The target is a DUF982 domain-containing protein from Rhizobium, and the sequence shown may be one domain of it. The binding site is a largely helical surface that mixes hydrophobic, polar and charged side chains.

Target sequence: MSRRSFKPVKITINGKIRTVYNVVQAGNMLLSEWPEQTPAAKAAELLVLDVFNDAAGPEQVRRAFITAAKASDIKFSS

The binder is a nanobody of 122 residues, starting from this sequence: EVQLVESGGGLVQPGGSLTLSCAASGSDFRILYLAWYRQAPGKKRELVAGIKRSGSADYMDSVKGRFTISRDNAKNSVYLQMNSLRAEDTAVYYCAALATNREDRDGLALYWGQGTLVTVSS

Residues are numbered sequentially along each chain, not by an antibody scheme. All structures and effects on binding are computed estimates, presumably reasonable but never measured.

At the start, binder L32 and Y33 in CDR1 and L98, L108 and L110 in CDR3 together cover target V24, L31, L49 and F52. In CDR2, binder K52 and D58 form salt bridges with target E45 and K42, respectively. Each mutant is made from and compared with the best design so far, called the parent.

Sort R105L with L110N into one of three bins: stronger binder, weaker binder, or no change. Where does it belong?

Result: A much weaker binder, by prediction. In the parent, binder R105 only grazes target V24 and N28, while binder L110 rests on target F52. The mutant cannot be placed reliably on the target. Polar asparagine may be a poor partner for that phenyl ring, though neither edit is tested alone.

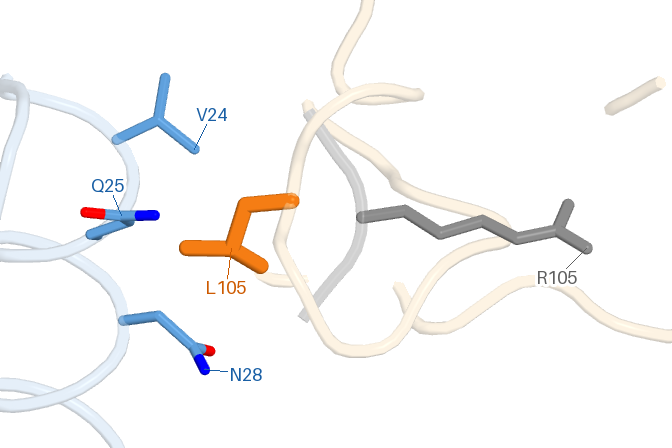
R105L is shown near target V24, Q25 and N28, with the old side chain gray, the new one orange and target residues blue. These views use one predicted model apiece and draw its polar contacts as dashes; the description keeps to bonds found in a majority of the models.

Would the K52Y mutant bind the target more weakly than the parent, or more strongly?

Result: More weakly, most likely. Binder K52 touches target L31, hydrogen-bonds to target Q37 and pairs with target E45. No dependable binding geometry emerges with tyrosine, which lacks the positive charge needed for that salt bridge.

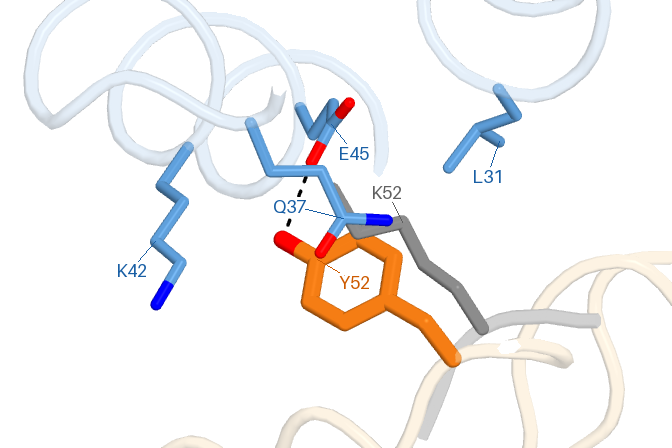
K52Y is shown with target L31, Q37, K42 and E45.

Can you tell whether binding gets worse or better with K52D and D58G?

Result: Worse, the prediction suggests, with no settled structure for the complex. The edits remove the binder's partners for both target E45 and K42. Aspartate at binder position 52 might also repel target E45.

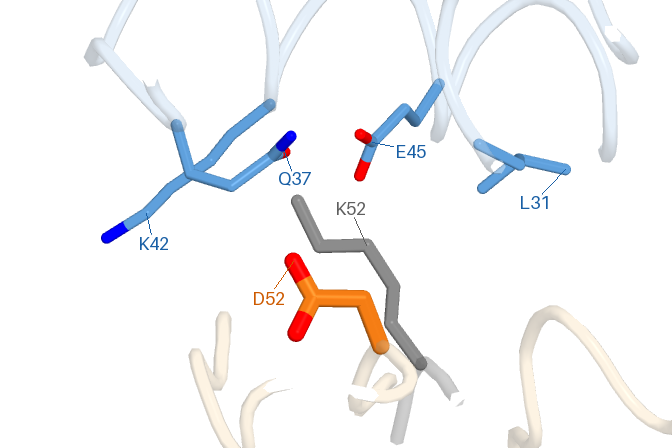
K52D is shown with target L31, Q37, K42 and E45.

Could R30L with L108V weaken the interaction with the target?

Result: Yes, it is expected to weaken it greatly. Binder R30 hardly reaches target S32, whereas binder L108 lies against target V24 and F52. The mutant's contacts are uncertain. The shorter valine may fail to span that patch, but R30L could contribute too.

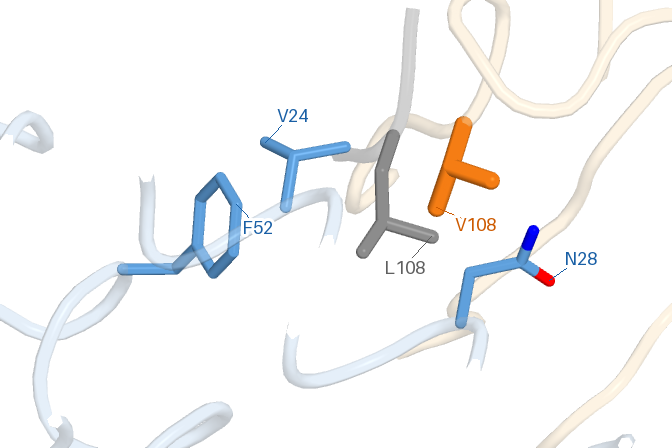
L108V is shown with target V24, N28 and F52.

Which bin fits L32D: stronger binder, weaker binder, or no change?

Result: Weaker binder, as modelled. Binder L32 sits against target L31, and the mutant has no reliable placement. Pressing a charged carboxylate against a leucine presumably costs favorable interactions with water and returns little.

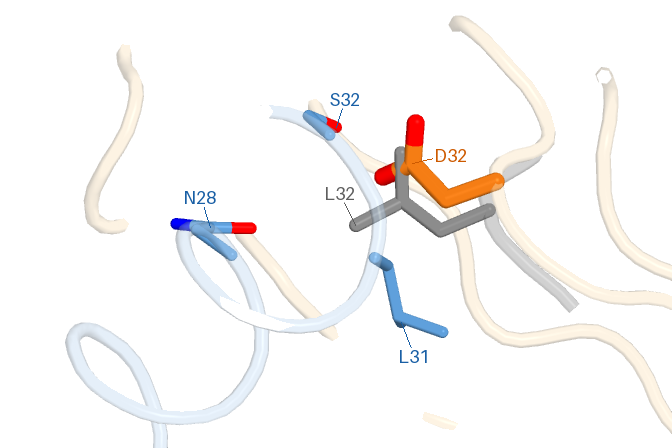
L32D is shown with target N28, L31 and S32.

Would the mutant carrying D58Y and L110Y bind more weakly than the parent, or more strongly?

Result: Far more weakly, by prediction. Tyrosine cannot reproduce the salt bridge from binder D58 to target K42, and it may be too bulky where binder L110 meets target F52. Without a trustworthy structure, either explanation remains an inference.

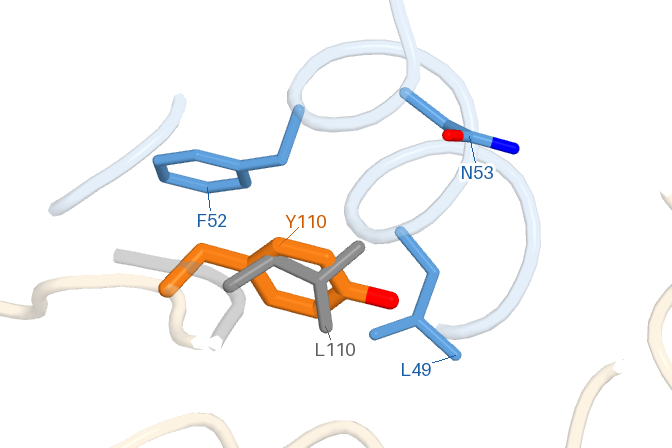
L110Y is shown with target L49, F52 and N53.

Does binding get worse or better with L32F and R105H?

Result: Better, the prediction suggests, and this mutant becomes the parent. Binder F32 keeps the leucine's contact with target L31. Where arginine only brushed the surface, binder H105 makes a backbone hydrogen bond to target N28.

Elsewhere, binder Y37 and the backbone of binder R45 gain contacts with target N53, while binder D58 meets target L46 and no longer lies close to the like charge of target E45. The whole interface seems to settle, and neither edit can take sole credit.

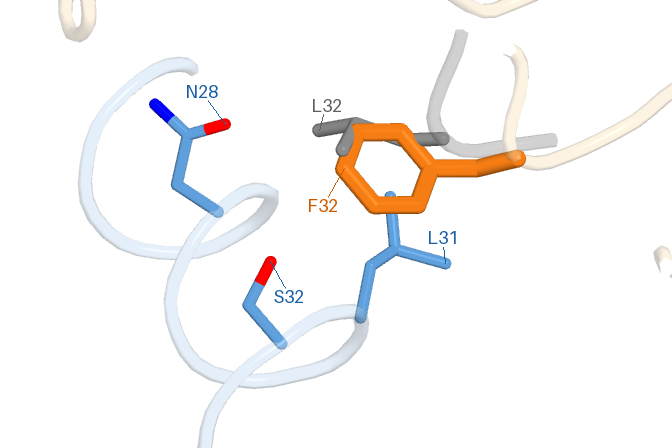
L32F is shown with target N28, L31 and S32.

Could F32I with D58E weaken the interaction?

Result: Yes, a large loss is predicted, and the new contacts cannot be established. Isoleucine branches near the backbone and may fit target L31 less well than binder F32 does. Glutamate keeps the charge of binder D58, but its extra length could spoil the fit against target K42 and L46.

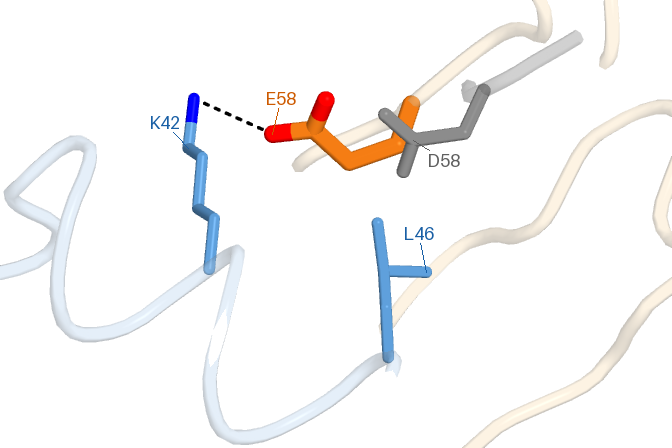
D58E is shown with target K42 and L46.

Stronger binder, weaker binder, or no change: where would you sort A57L with L110F?

Result: A much weaker binder, as computed. Binder A57 scarcely touches target K42, while binder L110 leans on target F52. Both edits add bulk, so crowding is plausible, but there is no reliable complex to confirm it.

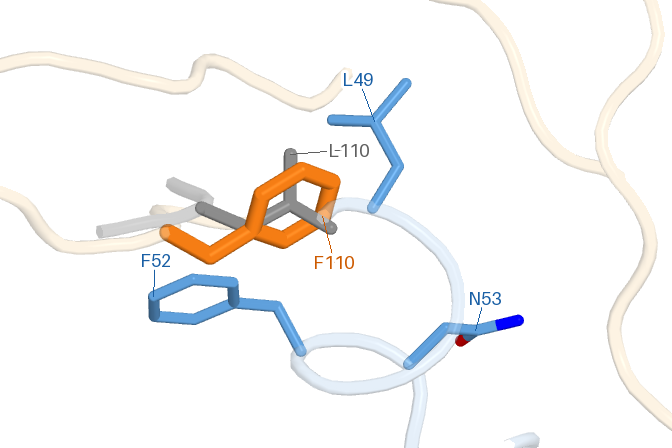
L110F is shown with target L49, F52 and N53.

Would the K52R mutant bind more weakly than the parent, or more strongly?

Result: Far more strongly, by prediction, and K52R is carried forward. Binder R52 keeps the salt bridge to target E45 and exchanges lysine's hydrogen bond with target Q37 for packing against target K42. Arginine's longer reach and broad, flat charged group probably suit this spot. Binder D58 loses its salt bridge to target K42, so that pairing appears dispensable here.

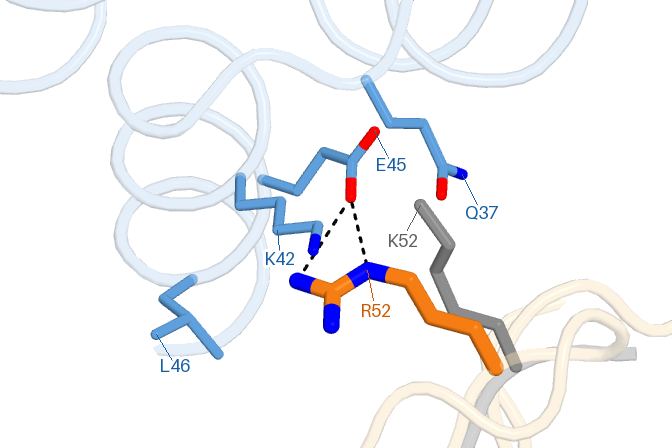
K52R is shown with target Q37, K42, E45 and L46.

Can you tell whether binding gets worse or better with S56Q?

Result: Worse, as modelled. Binder S56 hydrogen-bonds to target K42, and glutamine keeps that bond while adding packing against the same residue. These contacts do not explain the loss, a reminder that touching more need not help.

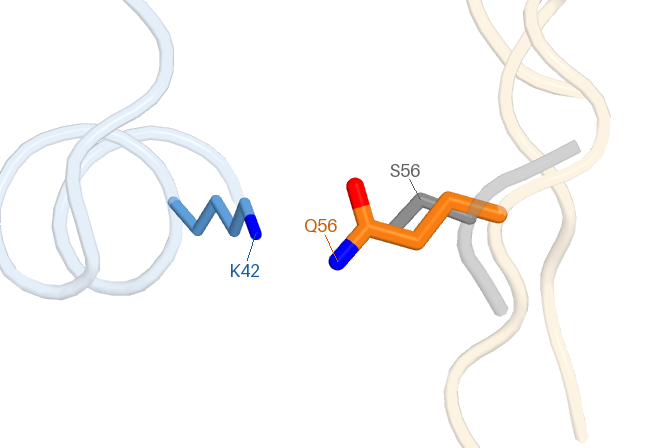
S56Q is shown with target K42.

Could D58N with L108F weaken the interaction?

Result: Yes, it is expected to weaken it severely. In the parent, binder L108 nestles among target G27, N28, L31 and F52, and binder D58 touches target L46. The mutant's placement is unresolved. A rigid ring may overfill the leucine's niche, although the lost charge at binder position 58 could matter too.

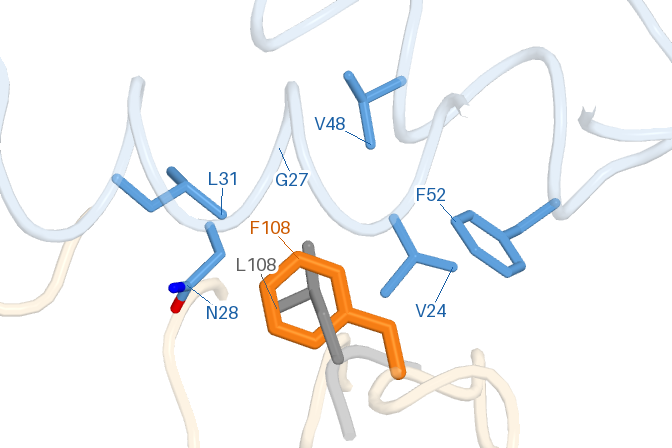
L108F is shown with target V24, G27, N28, L31, V48 and F52.

Which bin fits F32M with L98I: stronger binder, weaker binder, or no change?

Result: A much weaker binder, by prediction. Binder M32 retains the contact with target L31 and adds target S32. Binder I98 still reaches target L49 and F52 but loses target L31. Binder Y37 and the R45 backbone also let go of target N53, and binder L110 leaves target L49. Changing hydrophobic shapes appears enough to shift the wider interface.

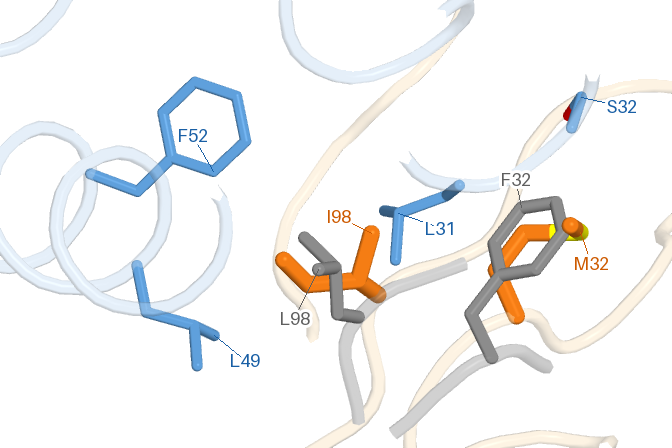
L98I and F32M are shown with target L31, S32, L49 and F52.

Would the mutant carrying F29Y and Y33I bind more weakly than the parent, or more strongly?

Result: More strongly, as computed, and both edits pass into the new parent. Binder position 29 has no consistent target contact before or after. Binder Y33 touched only target L49 in the parent, whereas I33 reaches both target L31 and L49. Binder R52 also gains a hydrogen bond to the backbone of target K42. The compact isoleucine may fit the two leucines better, though an indirect effect of F29Y is possible.

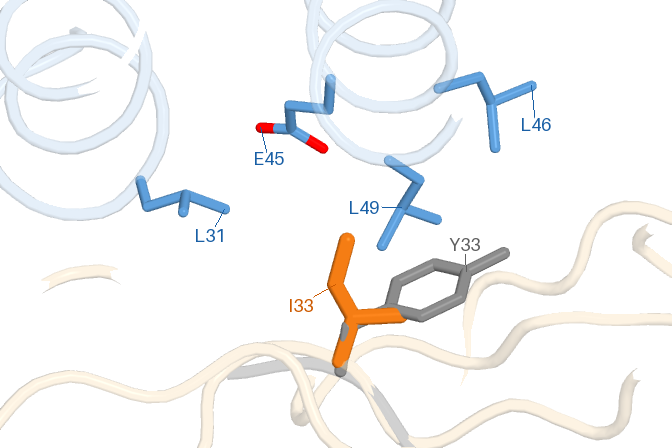
Y33I is shown with target L31, E45, L46 and L49.

Does binding get worse or better with R52K and S56F?

Result: Worse, the prediction suggests. Binder K52 still pairs with target E45 and regains target Q37, but loses arginine's contacts with target K42. Binder F56 lies against that target lysine without serine's hydrogen bond. Binder D58 recovers its salt bridge but leaves target L46, while binder I33 and S54 lose target L31 and Q37, respectively. This agrees with the earlier preference for arginine, though S56F may share the blame.

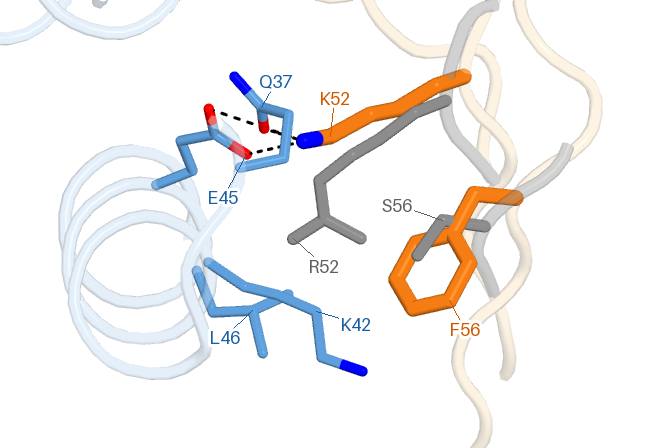
R52K and S56F are shown with target Q37, K42, E45 and L46.

Could F32H with H105R weaken the interaction?

Result: Unlikely; it is predicted to stay similar, and the parent is retained. Binder H32 contacts target L31 as phenylalanine did. Binder R105 loses the backbone hydrogen bond to target N28, but binder T100 gains a hydrogen bond to that residue, which may compensate.

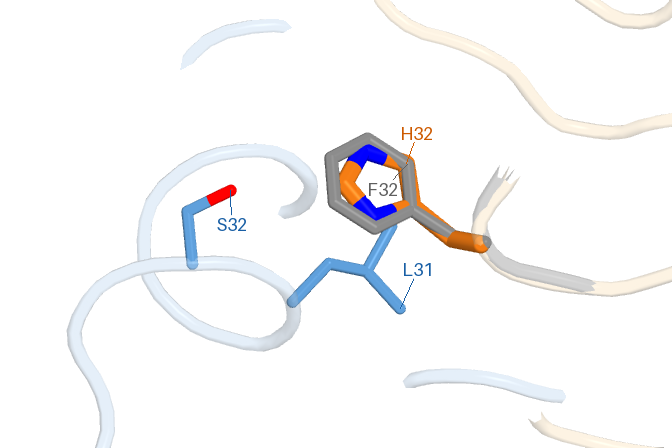
F32H is shown with target L31 and S32.

Where would you sort D58F with L108G: stronger binder, weaker binder, or no change?

Result: A much weaker binder, as modelled, with no dependable bound structure. Glycine removes the side chain with which binder L108 covers target G27, N28, L31 and F52, probably leaving a gap. Phenylalanine at binder position 58 may also crowd target L46.

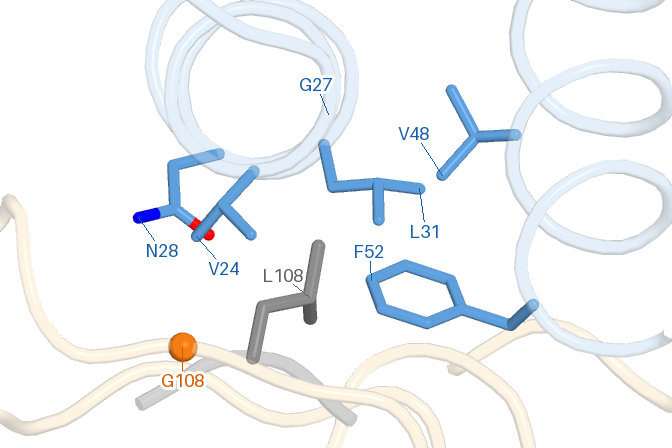
L108G is shown with target V24, G27, N28, L31, V48 and F52.

The best design overall carries F29Y, L32F, Y33I, K52R and R105H. It has a confidently modelled interface and is predicted to bind far better than the start.

Final sequence: EVQLVESGGGLVQPGGSLTLSCAASGSDYRIFILAWYRQAPGKKRELVAGIRRSGSADYMDSVKGRFTISRDNAKNSVYLQMNSLRAEDTAVYYCAALATNREDHDGLALYWGQGTLVTVSS

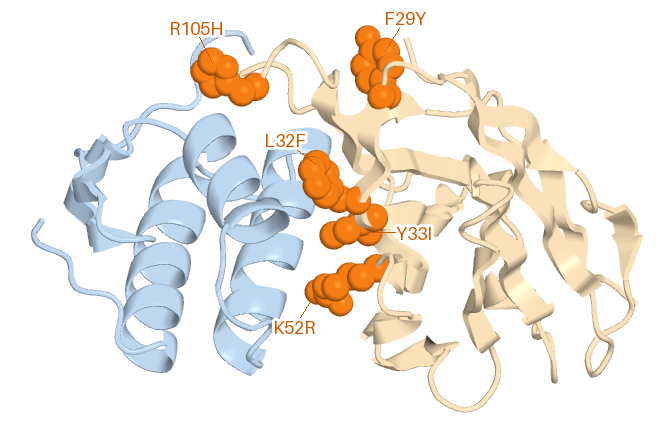
The final complex is shown with the target pale blue, the binder pale orange and side chains that differ from the start as orange spheres.

For this target, the predictions favor a closely fitted hydrophobic center over target L31, L49 and F52. Leucine is preferred at binder positions 98, 108 and 110: every mutant replacing one fares far worse, although each carries a second edit. The best designs also place a ring at binder position 32 and isoleucine at 33.

Around that center, the clearest single preference is arginine at binder position 52, engaging target E45 and K42. The predictions also favor keeping binder S56 and D58, along with hydrogen bonds from binder R45 to target N53, from binder S54 to target Q37, and from CDR3 to target N28. They argue against aspartate at binder position 32, losing the positive charge at 52, enlarging 56, or changing the size or branching of the three central leucines.